Substitutions in a minibinder against a Bradyrhizobium helix-turn-helix protein

A single histidine, the only one in the sequence, sits on a helix of the target, a helix-turn-helix protein from Bradyrhizobium. Near it lie an arginine and several leucines. All structures and binding effects here come from prediction, and none from a laboratory test.

Target: MRPRKPAYTLRLLARNVRERRLRKSWTQYDLADETGLRQALVSQVEAEKANPTLRSLHRIASALGVQVAELLLPQGTVLARGTKPAARGGGKKSTKKAGSPAKSRPR

Starting binder: DIDEFLKFVKSLFYELKDFMKNYPGYDDYVKKFFSMMEEVKKAEGEERIKKIKKLLEFLDEVLKEIEKQNQ

Folding the sequences together gives this model.
Amino acid sequence: MRPRKPAYTLRLLARNVRERRLRKSWTQYDLADETGLRQALVSQVEAEKANPTLRSLHRIASALGVQVAELLLPQGTVLARGTKPAARGGGKKSTKKAGSPAKSRPR
Amino acid sequence: DIDEFLKFVKSLFYELKDFMKNYPGYDDYVKKFFSMMEEVKKAEGEERIKKIKKLLEFLDEVLKEIEKQNQ
């Protein structure tokens, strides 16, 4: 039996996902398509009714261009990164995330 | 509420644990996860946020390894 995830964090997740999705002018179907998740799961996440897996969270965060931590913490907790430049609004970040892999930092 | 957040994260790790219990290094993954959980509990403020990001990055790396092995 999967333990139920805490309601407080599910609420933060729902709010963060919805707000970031809407900033991209995406429907829940658009987010589902970008993530490869079922639309029903996306809807349940935003309704605070899902029990999401890490894979689902990672896919959602990647599609929205944020870190998983930004989805699970109060808004503004992880904002010291300038995470709000002009959002591209392209909706699709090409079929592949060609961004530099976070390989060994040259430090 | 940090305790509820950590319960959420632990639930995420348990789901991964089930998929990797037969993997080499399984015990090391488990030990590292719980060590990082403790670091988050002890930290406060911005240090706690940084440790939370590291913890979630660790889970993401574990997930990617599972996906690689199970393609």
């Amino acid at each position: 039996m999967r333990p139920r995830k805490p309601a407080y964090t599910l609420r933060l997740l729902a709010r963060n996902v919805r707000e970031r999705r809407l900033r991209k002018s995406w429907t829940q179907y658009d987010l589902a398509d970008e993530t490869g998740l079922r639309q029903a799961l996306v809807s349940q996440v935003e309704a605070e009714k899902a029990n999401p897996t890490l894979r689902s969270l990672h896919r959602i965060a990647s599609a929205l261009g944020v870190q998983v931590a930004e989805l699970l913490l109060p808004q503004g907790t992880v904002l010291a990164r300038g995470t709000k430049p002009a959002a591209r609004g392209g909706g699709k970040k090409s079929t592949k995330k060609a961004g530099s892999p976070a390989k060994s930092r040259p430090r | 509420d940090i305790d509820e957040f950590l319960k959420f994260v632990k639930s995420l790790f348990y789901e991964l644990k089930d998929f990797m219990k037969n993997y080499p290094g399984y015990d090391d993954y488990v030990k590292k996860f719980f060590s990082m959980m403790e670091e988050v509990k002890k930290a406060e403020g911005e240090e706690r946020i940084k440790k939370i990001k590291k913890l979630l990055e660790f889970l993401d790396e574990v997930l990617k390894e599972i996906e690689k092995q199970n393609q």

The binder's first helix lays F5, F8 and L12 against the target, reaching leucines 10, 54, 57, 72 and 73. Its third helix hydrogen-bonds through D60 to the target's histidine, H58, and forms a salt bridge through E67 to the target's R55. Each variant alters the best design so far and is compared with it.

The first variant carries E to V at position 4, K to N at 64 and E to Q at 67, and shows a large predicted loss of affinity. Binder E4 had rested on target P6 and Y8, and the change at 67 removes the charge facing R55. No reliable complex emerges, so the cause stays open.

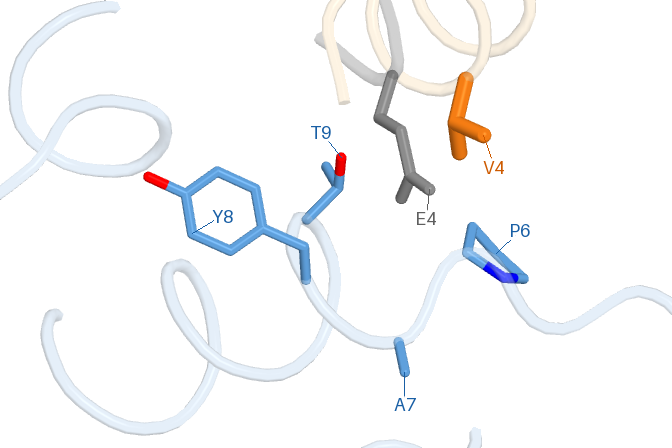
E to V at position 4 near target P6, Y8 and T9, with the old side chain gray, the new one orange and target residues blue. Throughout, dashed lines are the polar contacts of just the one model drawn; the description keeps to bonds found in a majority of the models.

Under E to D at position 4, F to Y at 5 and K to E at 53, computed affinity falls sharply. Binder F5 had leaned on target L72 and L73, where tyrosine's hydroxyl may be unwelcome, but the placement is too uncertain to tell.

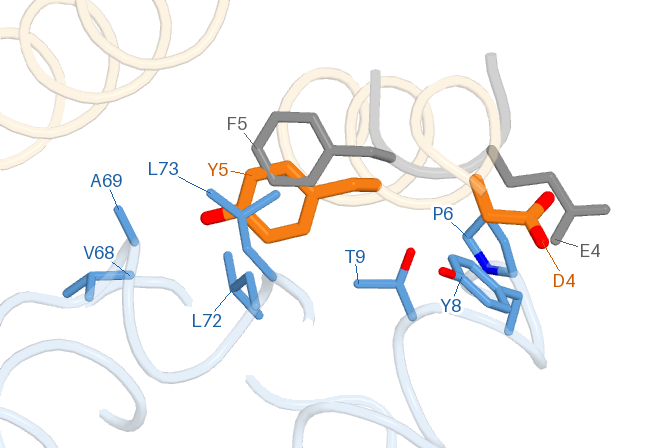
F to Y at position 5 and E to D at 4, laid onto the earlier pose near target Y8, L72 and L73.

Carrying G to E at position 25, L to F at 63 and K to I at 64, the binder roughly matches the start in predicted strength. Binder F63 keeps the leucine's contacts with target L54 and R55 and adds H58, while F5 leaves the target's L72 and L73. Positions 25 and 64 make no lasting contact.

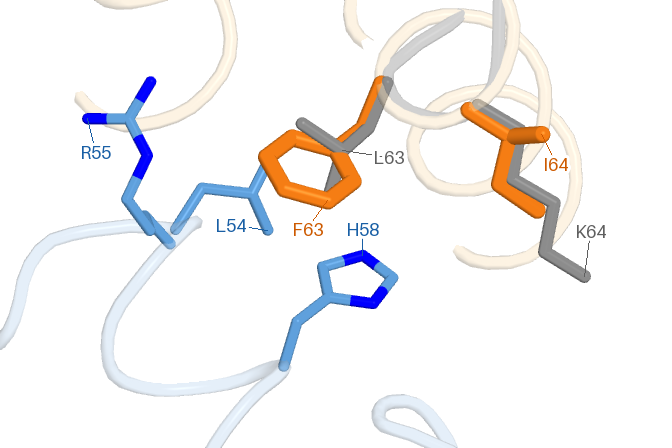
L to F at position 63 and K to I at 64 near target L54, R55 and H58, with the old binder laid onto the new pose.

With F to I at position 5, K to A at 53 and L to F at 63, modelled binding would probably be little changed. Binder I5 trades target L72 for Y8 and keeps L73, and F63 again reaches H58. Both positions seem to accept another hydrophobic shape.

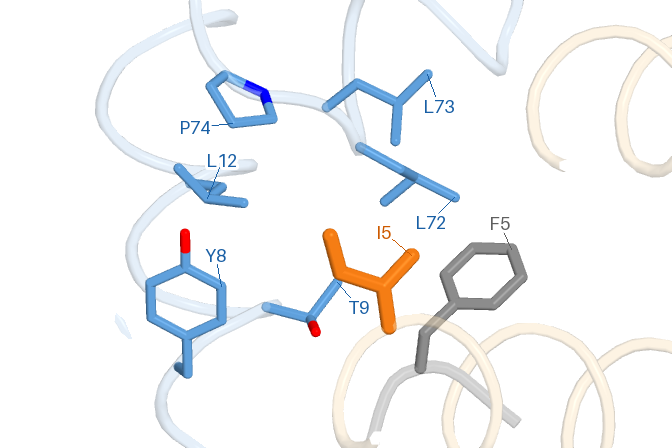
F to I at position 5 near target Y8, L72 and L73.

The variant with F to W at position 8 and K to R at 64 shows lower predicted affinity. Binder F8 had nestled among target T9, L10, L57 and L72, whereas K64 had no regular partner. Tryptophan may be too bulky there, though no dependable pose is available to confirm it.

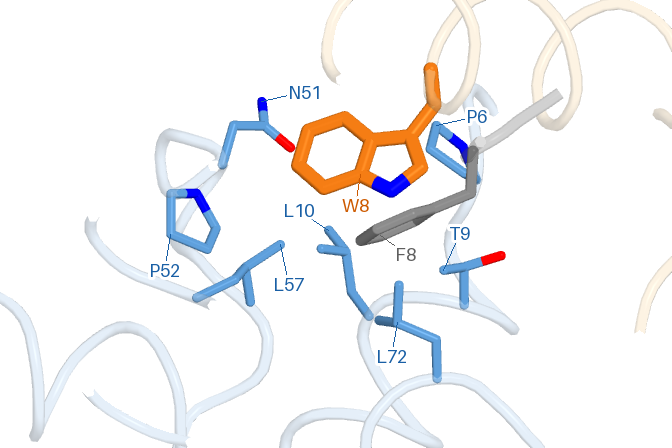
F to W at position 8 among target T9, L10, L57 and L72.

Under D to S at position 1, E to D at 4 and F to E at 19, computed affinity rises greatly. Binder S1 only grazes target Y8, but D4 hydrogen-bonds to the backbone of target A7, Y8 and T9, and to the T9 side chain. A short carboxylate suits the exposed amides near the start of a helix. Binder E19 replaces an idle phenylalanine and forms a salt bridge with target R55. Either may contribute, although D4 did not rescue the second variant. All three substitutions are carried forward.

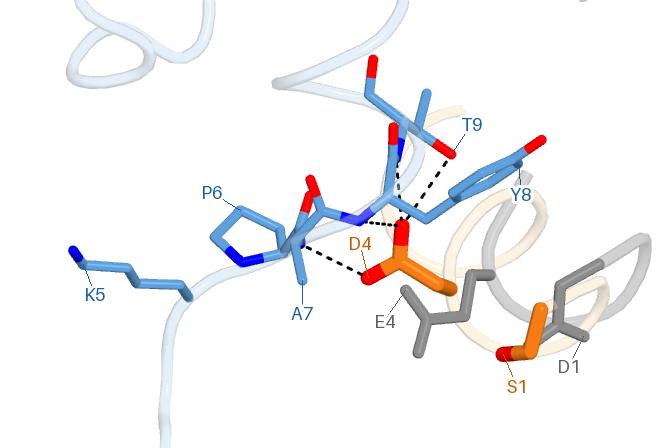
E to D at position 4 and D to S at 1 beside target A7, Y8 and T9.

Carrying D to E at position 60 and E to M at 67, the binder forms a stronger predicted interaction. The longer binder E60 keeps its hydrogen bond to target H58 and also reaches the backbone of V68. Binder M67 gives up a salt bridge to lie against H58, perhaps affordable because E19 already pairs with target R55. Both substitutions join the best design so far.

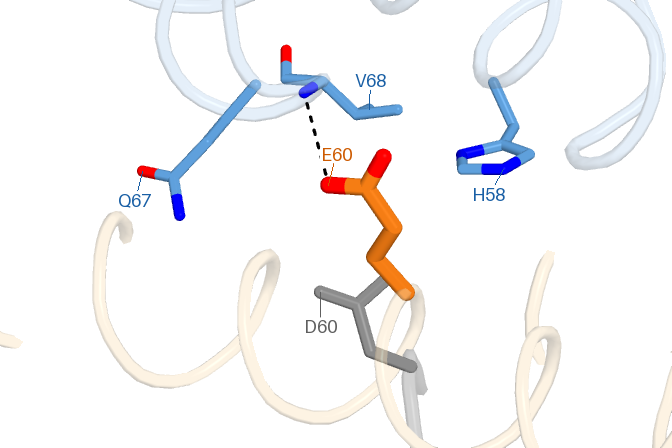
D to E at position 60 near target H58, Q67 and V68.

With E to Q at position 19, E to L at 57 and L to M at 63, modelled binding would probably be compromised. Binder M63 keeps the leucine's partners, and L57 loses only a faint touch on target Q67. Neutral Q19, however, lets go of target R55, and binder E60 loses its hydrogen bond to H58. These polar losses are plausible causes.

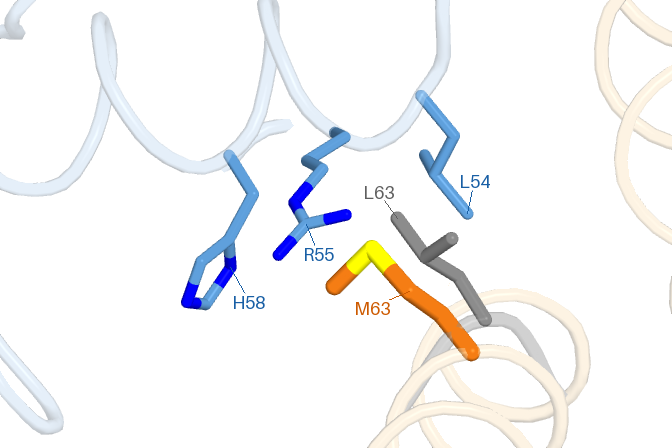
L to M at position 63 near target L54, R55 and H58.

The variant with L to A at position 12 and L to F at 63 shows a large drop in predicted affinity. Binder L12 had covered target T53, L54 and L57, and alanine is too short to stay on them. Since F63 keeps its partners and was tolerated in earlier backgrounds, the gap at 12 is the likelier explanation.

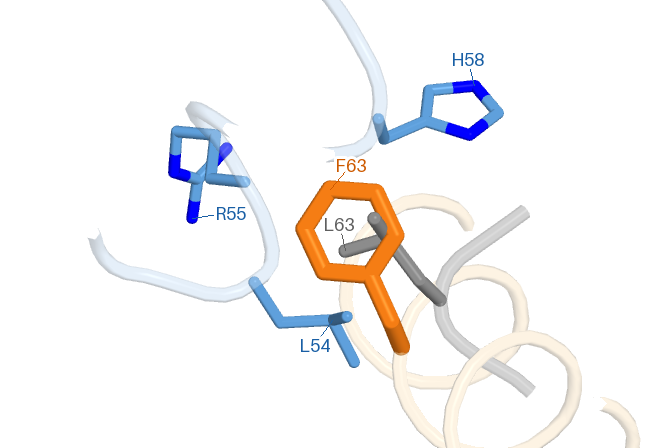
L to F at position 63 near target L54, R55 and H58.

Under F to I at position 5 and S to R at 11, computed affinity hardly moves. Binder I5 touches target Y8, L12 and L73, where phenylalanine had met only T9, and binder R11 newly reaches target N51. The extra contacts bring no clear benefit, and neither substitution is kept.

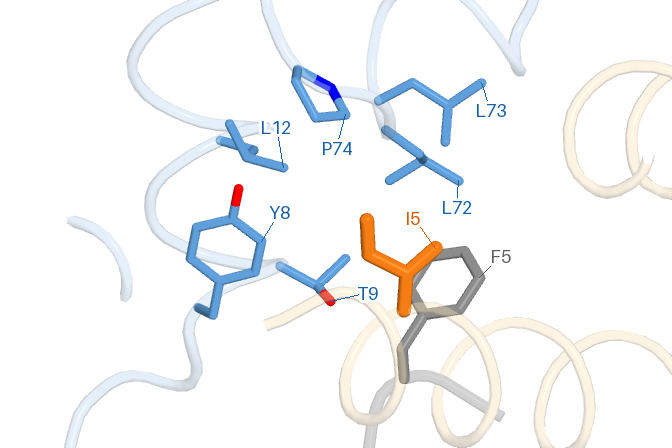
F to I at position 5 near target Y8, T9, L12 and L73.

Carrying F to Y at position 5 and E to K at 60, the binder forms a much weaker predicted interaction. Binder K60 still lies on target H58 but loses the hydrogen bonds to it and to the V68 backbone, as lysine cannot accept them. Binder Y5 extends from target T9 to L72 and L73. Both variants with this tyrosine fare badly, so it may share the blame.

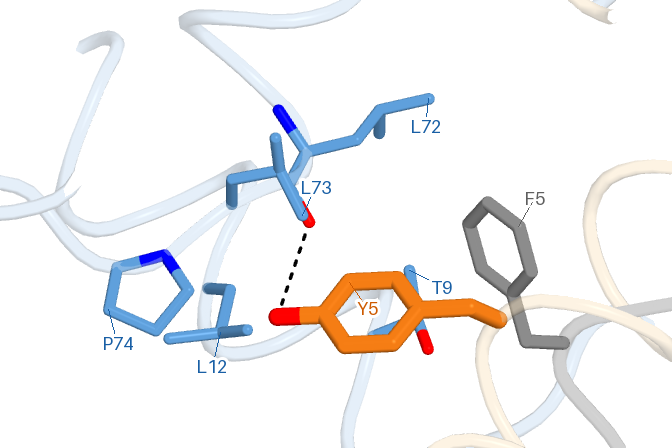
F to Y at position 5 near target T9, L72 and L73.

With F to P at position 5, L to D at 59 and L to A at 63, modelled binding would probably suffer. Binder A63 keeps target L54 but no longer reaches R55 or H58, and D59 puts a charge close to that same leucine. Binder P5 shifts from target T9 to L73 and may strain its own helix. Any of the three could be costly.

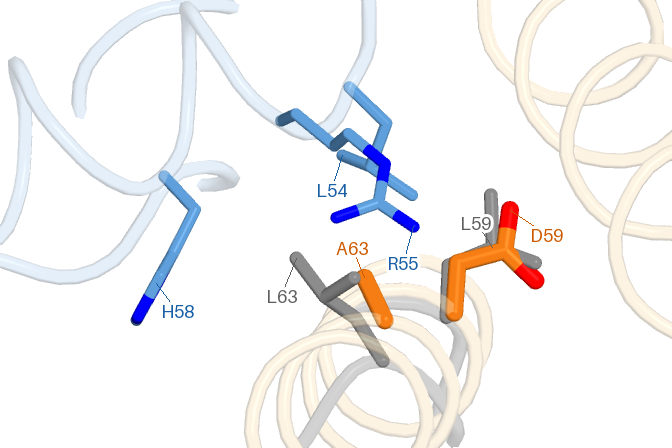
L to A at position 63 and L to D at 59 near target L54, R55 and H58.

The variant with E to R at position 15, E to Q at 19 and K to G at 64 shows reduced predicted affinity. Binder E15 had hydrogen-bonded to the backbone of target L54, and arginine turns instead to the backbone of N51 and P52. Binder Q19 again drops target R55, and G64 leaves H58. Losing two acids near a target arginine probably hurts.

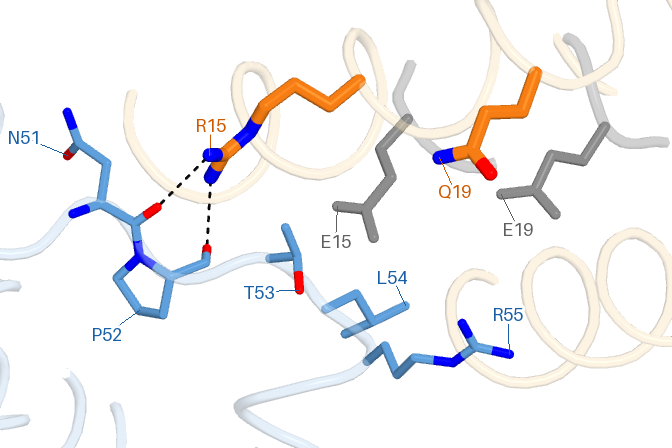
E to R at position 15 and E to Q at 19 near target N51, P52, L54 and R55.

Under E to Q at position 15, E to M at 60 and M to H at 67, computed affinity declines. Binder Q15 stays on target T53 but loses the L54 backbone bond. Binder M60 touches target L54 and H58 without hydrogen bonding, and binder H67 disengages. Nonpolar contact seems a poor replacement for the carboxylate's bonds, though the effects cannot be separated.

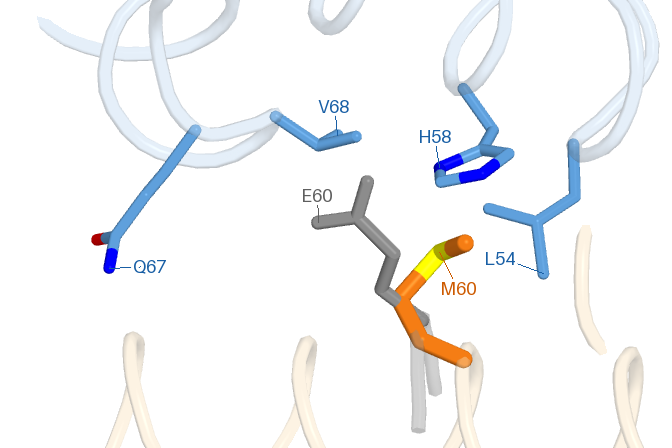
E to M at position 60 near target L54, H58 and V68.

Carrying S to R at position 11, I to A at 52 and E to I at 57, the binder forms a tighter predicted interaction. Binder R11 lies along target N51 and donates a hydrogen bond to the P52 backbone, which serine did not reach. Binder A52 still meets target L73, and I57 settles onto Q67, previously only brushed. R11 brought no gain when paired with I5, so the credit stays with the set, which is carried forward.

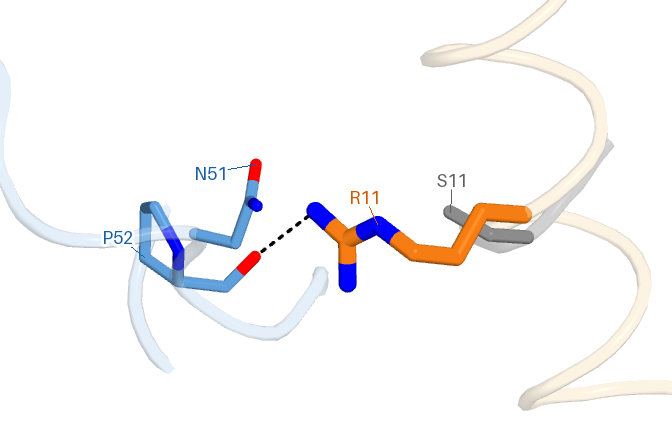
S to R at position 11 beside target N51 and P52.

With A to P at position 52 and L to E at 56, modelled binding would probably be severely compromised. Binder L56 had covered target A69, L72 and L73, a nonpolar patch ill suited to a charge, and proline may distort the third helix. Without a trustworthy pose, both explanations remain inferences.

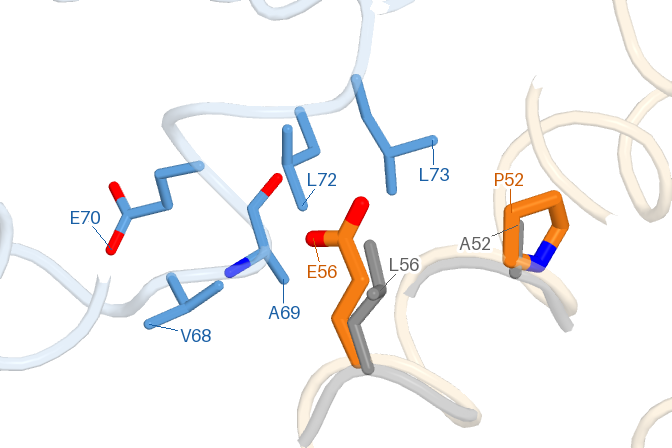
L to E at position 56 and A to P at 52, laid onto the earlier pose near target A69, L72 and L73.

The best design overall is the variant that added R11, A52 and I57, and it also retains S1, D4, E19, E60 and M67. Its predicted binding is far better than the start's, with a confidently modelled interface.

Final binder: SIDDFLKFVKRLFYELKDEMKNYPGYDDYVKKFFSMMEEVKKAEGEERIKKAKKLLIFLEEVLKEIMKQNQ

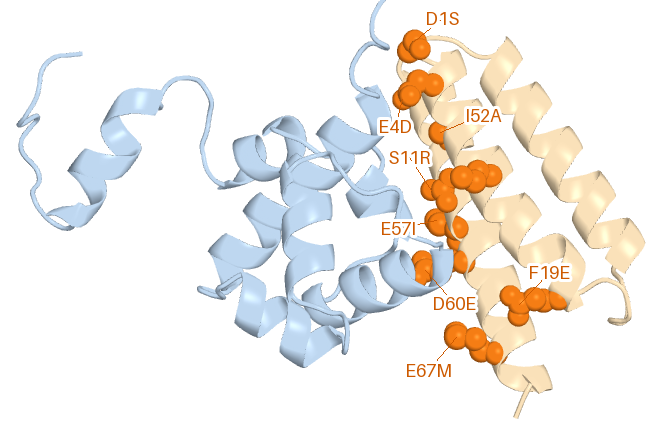
The final complex, with the target pale blue, the binder pale orange and side chains that differ from the start as orange spheres.

For this target, the predictions favor a hydrophobic core edged with acids. Binder F8, L12 and L56 cover the target's leucines, while position 5 accepts phenylalanine or isoleucine, and position 63 leucine or phenylalanine. Around them, binder D4 bonds to target Y8 and T9, E15 to the L54 backbone, E19 to R55, and E60 to H58 and the V68 backbone. At the rim, binder R11 meets the target's N51 and P52, I57 its Q67, and M67 its H58.

Since substitutions always came in groups, the warnings are tentative. The predictions discourage tyrosine at binder position 5, tryptophan at 8, alanine at 12 or 63, a charge at 56 or 59, proline within the contacting helices, and loss of the acids at 15, 19 and 60.